User: The target is Escherichia coli transcription antitermination protein NusB: MKPAARRRARECAVQALYSWQLSQNDIADVEYQFLAEQDVKDVDVLYFRELLAGVATNTAYLDGLMKPYLSRLLEELGQVEKAVLRIALYELSKRSDVPYKVAINEAIELAKSFGAEDSHKFVNGVLDKAAPVIRPNKK

The starting antibody Fv, with heavy (HC) and light (LC) chains each numbered sequentially, is: VH: EVQLVQSGAEVKKPGESLKISCKGSGYTFTSKAIGWVRQMPGKGLEWMGIIFPESSVARYSPSFQGQVTISADKSITTAYLQWSSLKASDTAMYYCARGGRRYKLDYWGQGTLVTVSS VL: DIVMTQTPLSSPVTLGQPASISCRSSQSLLSLYGFNALSWLQQRPGQPPRLLIYDGSNRYSGVPDRFSGSGAGTDFTLKISRVEAEDVGVYYCMQSLEPPETFGGGTKVEIK

The two are predicted to dock like this:
Amino acid sequence: MKPAARRRARECAVQALYSWQLSQNDIADVEYQFLAEQDVKDVDVLYFRELLAGVATNTAYLDGLMKPYLSRLLEELGQVEKAVLRIALYELSKRSDVPYKVAINEAIELAKSFGAEDSHKFVNGVLDKAAPVIRPNKK
Amino acid sequence: EVQLVQSGAEVKKPGESLKISCKGSGYTFTSKAIGWVRQMPGKGLEWMGIIFPESSVARYSPSFQGQVTISADKSITTAYLQWSSLKASDTAMYYCARGGRRYKLDYWGQGTLVTVSS
Amino acid sequence: DIVMTQTPLSSPVTLGQPASISCRSSQSLLSLYGFNALSWLQQRPGQPPRLLIYDGSNRYSGVPDRFSGSGAGTDFTLKISRVEAEDVGVYYCMQSLEPPETFGGGTKVEIK
Repeated sequence: MKPAARRRARECAVQALYSWQLSQNDIADVEYQFLAEQDVKDVDVLYFRELLAGVATNTAYLDGLMKPYLSRLLEELGQVEKAVLRIALYELSKRSDVPYKVAINEAIELAKSFGAEDSHKFVNGVLDKAAPVIRPNKK
Repeated sequence: EVQLVQSGAEVKKPGESLKISCKGSGYTFTSKAIGWVRQMPGKGLEWMGIIFPESSVARYSPSFQGQVTISADKSITTAYLQWSSLKASDTAMYYCARGGRRYKLDYWGQGTLVTVSS
Repeated sequence: DIVMTQTPLSSPVTLGQPASISCRSSQSLLSLYGFNALSWLQQRPGQPPRLLIYDGSNRYSGVPDRFSGSGAGTDFTLKISRVEAEDVGVYYCMQSLEPPETFGGGTKVEIK
């Protein structure tokens, strides 16, 4: 898959997960509606689906990976920051085909694109602590 | 109680326009998709398309793209199926159905029979 | 599009005897979320379809327990343990994994 199409898939995943986190809807319904409503011509749709499924079926595990490094309660995180961190931690913990530096850099870029002014600093601070524990070899 | 109530049977001539309706009640209308299904006389079921009433975005089966228009008016909890120019081959029963959790079409309207003949 | 193939086309059954209907999909219906996106619908004569089974095996509310669904992936079965007169009609499988949603060709259950 082309890197640009995977970046688009991560961008879509942030938006879909944002919607899911704010609603009581089933993640499968959120995915179906997102793909129906959005232009996905330049998106790696398979990877988008894998990110949604990976986050939604591993949410407690992923939240557990970040929790020791949060300066506030998980429930107090911004929805964008929460979605970005969940995607990055899924990639670091479950997607060995995604390089260590790529998972972290893409998370920072997502936070810049969708988050508040300082969201990327927050995301980077959490991942600086969590990522080495998940992948000690940094590969 | 969830209900989908469709408009009554129609007898039309080729070339005429038609808009049939599906009114939902007993649930939050904008929380669920509405699908349209065709059943030609003596035949099986064919998925035509779906609408998300909150956004008014419709998606169509490729076989029906450009052949019909699916729309909704969320203020009166109603979905519509519409033809600009009917053909005799449009003679069929048309059902609306609610997209439930995982889009399993859990509630169905009673059907609208459309007969197109000269 | 996912092709859904039902067999048999017609299933004449003696009252009180079991019926079994097969549905095969051209690709796996197992979602990444761990459910099979397969439903079974019943259409009695002159009536709209109604949902019997969702997720391959879950009985919808109000459906008698003589109806059961089984299978996974590409092969699914609807069973009626003891056919009653009101079970006469056409049964359809439907996939909801990938748009466009598609139906099997139907199986007519009738009393012989």

All structures and outcomes here are computed predictions, with nothing measured in a lab.

For the first trial, tell me what HC Y103K does to affinity for the target.

Model: It raises predicted affinity and becomes the baseline. The tyrosine lies against target D29 and Y32 and hydrogen-bonds to the backbone of target D29 and Q33. The lysine makes no lasting contact, though HC R102 now packs against target D26. These contacts alone hardly explain the gain.

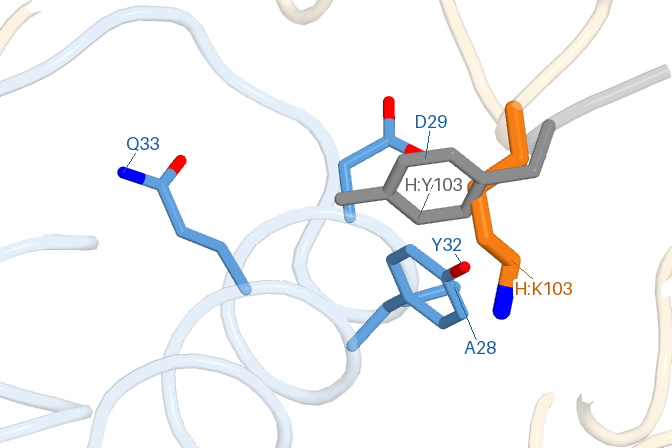
HC Y103K near target A28, D29, Y32 and Q33, with the old side chain gray, the new one orange and the target's residues blue. Dashes in these pictures mark polar contacts in a single prediction; a bond that most other predictions lack is treated as absent in the text.

User: Does HC S31A/K103F with LC P99A/E101H favour binding or disfavour it?

Model: Neither, the predictions suggest, so the baseline stays. HC F103 reaches target D29 and Y32, and LC H101 keeps the hydrogen bond to target Y32 while adding packing. LC A99 largely loses the proline's contact with that ring, and LC E98 loses its salt bridge to target R49. Gains and losses may cancel.

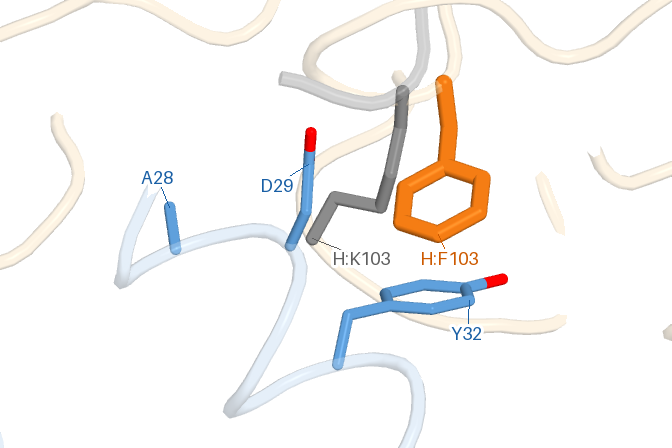
HC K103F with target A28, D29 and Y32.

User: Does HC S31A/S55D/K103F/K104S disrupt association with the target?

Model: Yes, predicted association is severely disrupted, and the antibody sits differently. HC S55 hydrogen-bonds to target E37, whereas the aspartate meets target V45, L46 and R49. Repulsion from target E37 could encourage the move, but the four swaps cannot be separated.

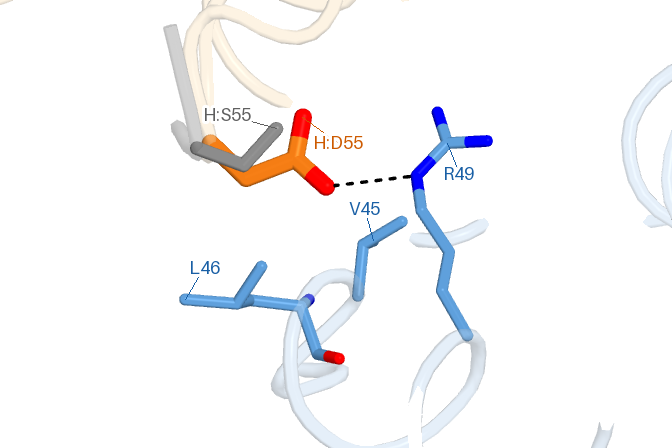
HC S55D with target V45, L46 and R49, the baseline overlaid on the variant's pose.

User: Tighter or looser binding after LC E98F?

Model: Looser, as modelled. The glutamate forms a salt bridge with target R49, while phenylalanine only rests against it. Charge pairing probably suits this arginine better than an aromatic ring does.

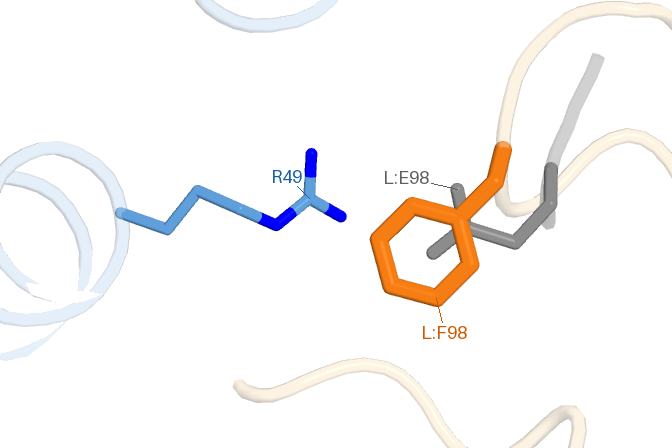
LC E98F with target R49.

User: What does HC R101K/R102Y with LC L32I/Y33F do to affinity?

Model: It lowers predicted affinity sharply. In the baseline, both arginines pair with target D26, LC L32 touches target R49 and A53, and LC Y33 hydrogen-bonds to target E31. The swaps remove a positive charge and the LC Y33 hydroxyl, either of which may matter, but the variant cannot be placed reliably enough to tell.

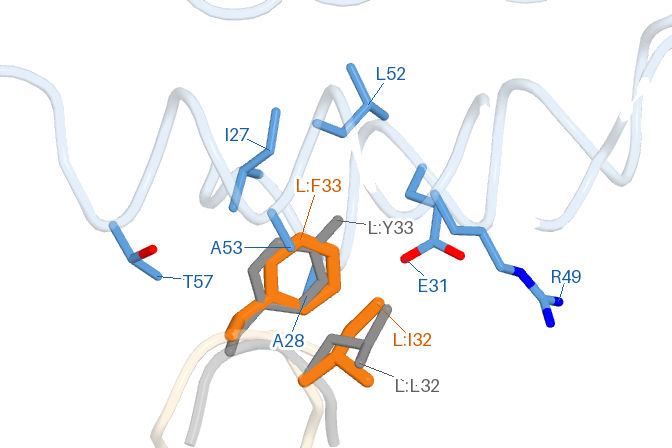
LC L32I/Y33F with target I27, A28, E31, R49, L52, A53 and T57.

User: Is binding favoured or disfavoured by HC S55K/K103F with LC P99A/E101H?

Model: Slightly disfavoured, in the prediction. HC F103 and LC H101 both pack against target Y32. However, HC K55 only grazes target E37, where serine makes a hydrogen bond, and HC R59 lets go of target A36. Those losses may outweigh the added packing.

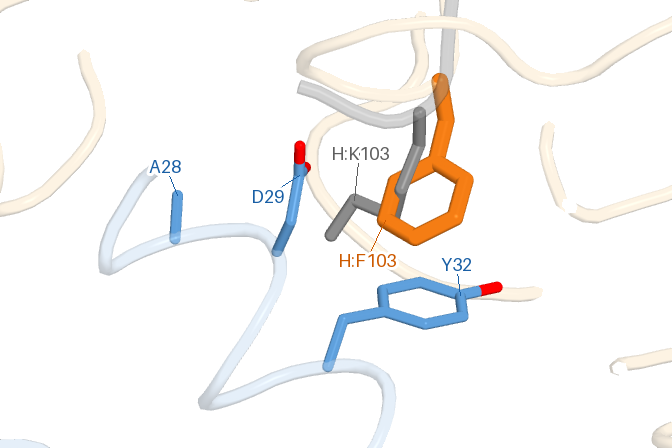
HC K103F beside target A28, D29 and Y32.

User: Does HC S55K/G99P/K103F with LC P99A disrupt association?

Model: No, predicted association is promoted, and this becomes the baseline. HC F103 gains contact with target Y32, while LC A99 loses it and HC K55 gives up the hydrogen bond to target E37. HC position 99 has no steady contact before or after, though proline might stiffen CDR-H3. Compared with the previous trial, this one both adds that proline and retains LC E101, so either could account for the difference.

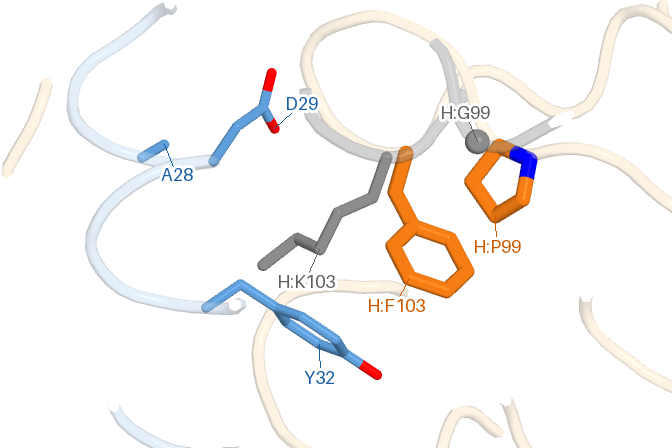
HC G99P/K103F with target A28, D29 and Y32.

User: Tighter or looser after HC F52Y/R101N with LC F35W/E98Q?

Model: Much looser, by prediction. Two salt bridges disappear, HC R101 to target D26 and LC E98 to target R49. HC Y52 also lacks the phenylalanine's contact with target Y32, while LC W35 still covers target A28. The lost charge pairs are plausible causes, though neither is isolated.

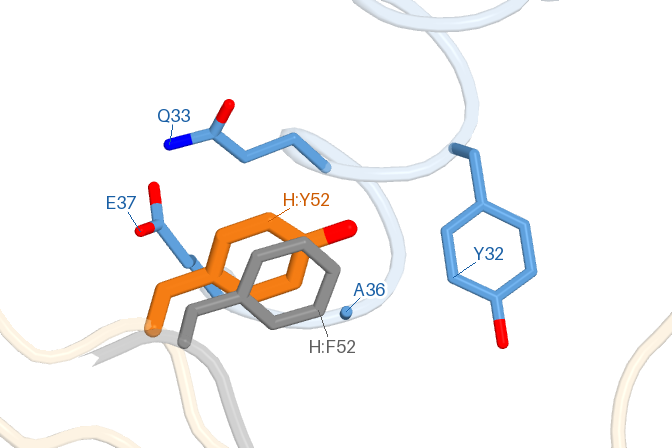
HC F52Y with target Y32, Q33, A36 and E37.

User: Tell me what LC L32Y/L97Q does to affinity.

Model: It lowers computed affinity. The tyrosine keeps the leucine's contacts with target R49 and A53 but loses target E50. LC Q97 gains a backbone hydrogen bond to target R49, while LC E98 loses its salt bridge there, possibly a poor exchange.

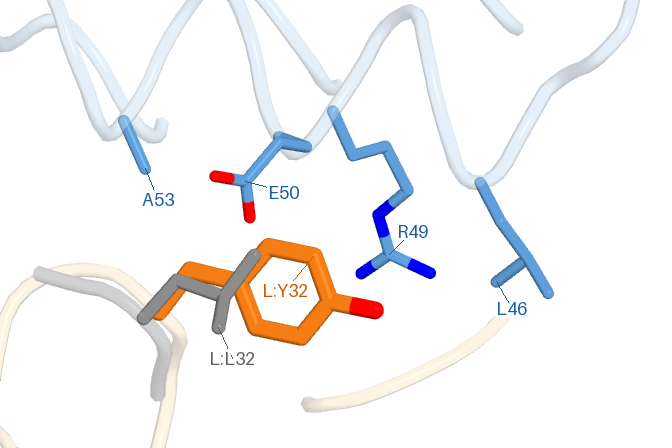
LC L32Y with target L46, R49, E50 and A53.

User: Does HC S31D favour binding or disfavour it?

Model: Neither, it seems from the prediction, and the swap is not kept. Neither serine nor aspartate steadily touches the target from this CDR-H1 position. Elsewhere, HC R101 trades its salt bridge with target D26 for packing, and HC I50 and F52 gain contacts, with little net effect.

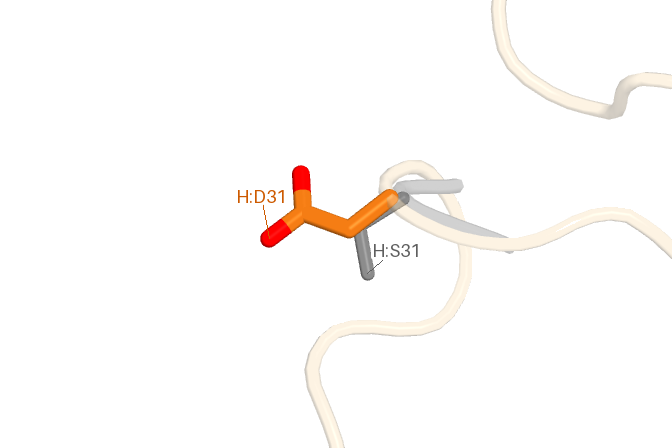
HC S31D, with no target residue near enough to draw.

User: Is association disrupted by HC R101H/R102Y with LC L32V/Y33T?

Model: Yes, heavily, as modelled. Both arginines that pair with target D26 are gone, as is the LC Y33 ring that lies over target I27, A28 and A53. Losing charge and bulk together is a likely cause, but the new arrangement is too uncertain to assign contacts.

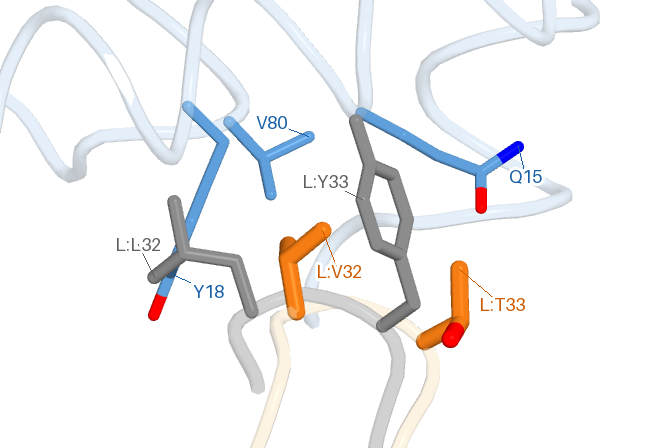
LC L32V/Y33T with target Q15, Y18 and V80, the baseline overlaid on the variant's pose.

User: Tighter or looser binding after HC R101Y/F103M with LC L32R/Y33V?

Model: Far looser is the prediction, again with no trustworthy placement. The swaps remove the HC R101 charge facing target D26 and the LC Y33 hydroxyl facing target E31. They also put an arginine where leucine touches target R49, which could be repulsive.

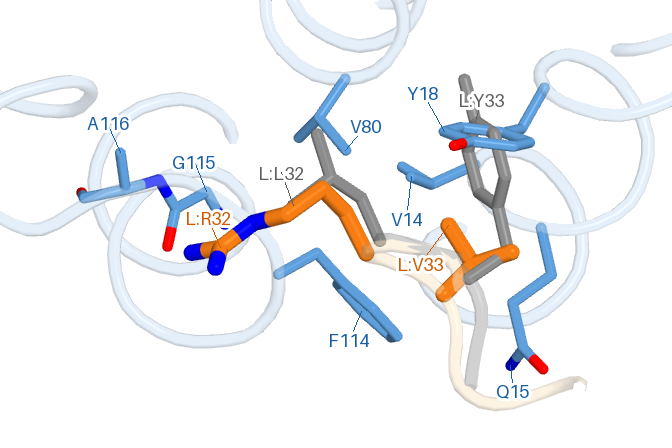
LC L32R/Y33V with target V14, Q15, Y18, V80, F114, G115 and A116, the baseline overlaid on the variant's pose.

User: What does HC I50F/R102V do to affinity?

Model: It greatly lowers expected affinity. HC F50 packs against target Y32 and A36, where isoleucine only brushes the former. HC V102 keeps the backbone hydrogen bond to target D29 and touches target A28, but cannot form the salt bridge to target D26. That loss may dominate, although the bulkier HC F50 could also contribute.

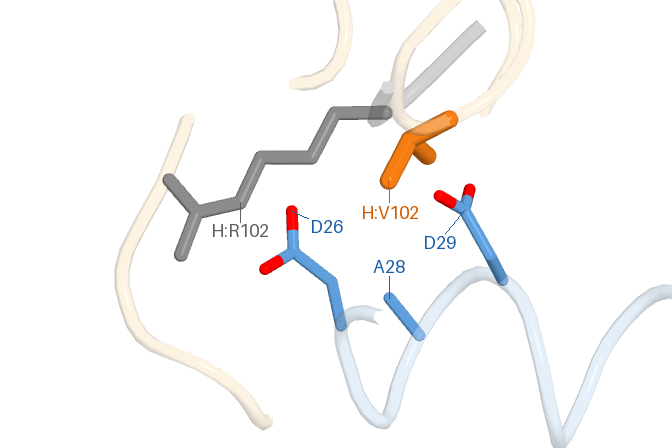
HC R102V with target D26, A28 and D29.

User: Does HC K32Y/K104R favour or disfavour binding?

Model: It slightly favours predicted binding and becomes the baseline. Neither position holds a target contact before or after, so the contacts do not explain it. An effect on loop shape is possible.

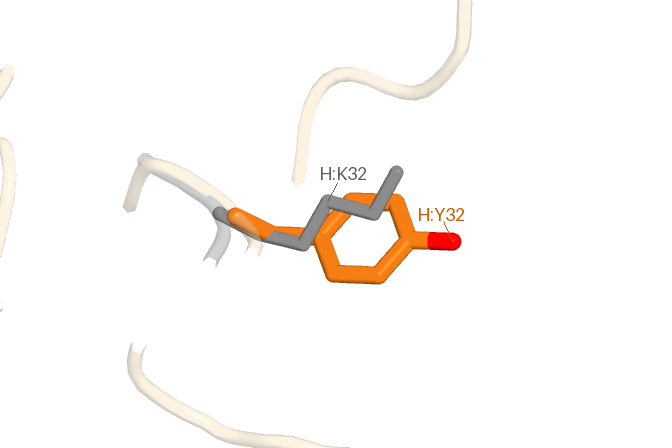
HC K32Y, with no target residue near enough to draw.

User: Does HC R101K with LC L32Y disrupt association?

Model: Yes, modelled association is disrupted. HC K101 touches target D26 but lacks the arginine's salt bridge, despite keeping its charge. LC Y32 meets target R49, E50 and A53, as leucine does. Arginine's reach may matter, but both trials containing LC L32Y fare worse, so either swap could be responsible.

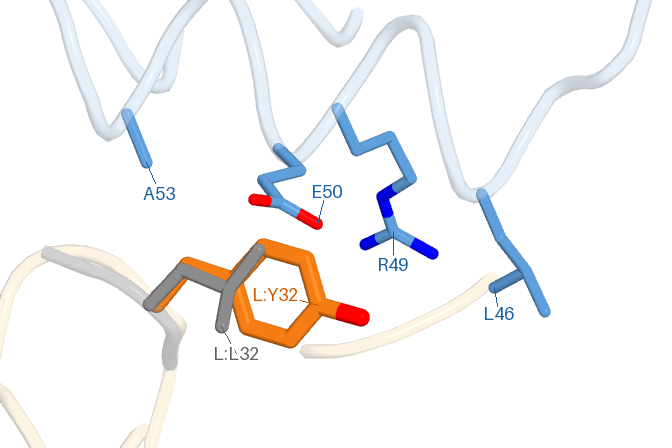
LC L32Y beside target L46, R49, E50 and A53.

User: Which design is best overall, and what does this target want from a binder?

Model: The best carries HC K32Y/S55K/G99P/Y103F/K104R and LC P99A. It has a confidently modelled interface and is predicted to bind far better than the start.

Its sequence is: VH: EVQLVQSGAEVKKPGESLKISCKGSGYTFTSYAIGWVRQMPGKGLEWMGIIFPEKSVARYSPSFQGQVTISADKSITTAYLQWSSLKASDTAMYYCARPGRRFRLDYWGQGTLVTVSS VL: DIVMTQTPLSSPVTLGQPASISCRSSQSLLSLYGFNALSWLQQRPGQPPRLLIYDGSNRYSGVPDRFSGSGAGTDFTLKISRVEAEDVGVYYCMQSLEAPETFGGGTKVEIK

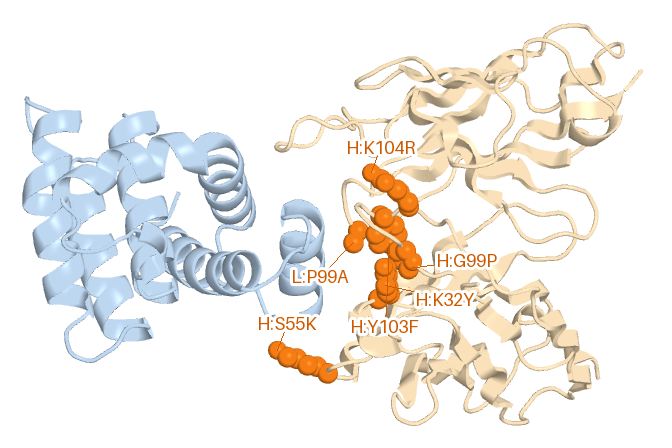
The whole final complex, with the target pale blue, the binder pale orange and side chains that differ from the start as orange spheres.

The predictions favour aromatic packing flanked by complementary charges. Target Y32 is surrounded by hydrophobic HC I50, F52 and F103, with a hydrogen bond from LC E101. Nearby, HC V57 and R59 rest on target E37 and A36. LC L32 supplies an aliphatic side chain against target R49, E50 and A53, while the rings of LC Y33 and F35 cover target A28, the tyrosine also bonding to target E31. For charge, they favour arginines at HC 101 and 102 facing target D26, and glutamate at LC 98 facing target R49.

They disfavour phenylalanine at LC 98. On the less direct evidence of combined swaps, they also disfavour replacing those two arginines, altering LC L32 or Y33, and placing an acid at HC 55 beside target E37. Every predicted gain leaves those arginines and LC L32, Y33 and E98 in place and includes a change elsewhere in CDR-H3.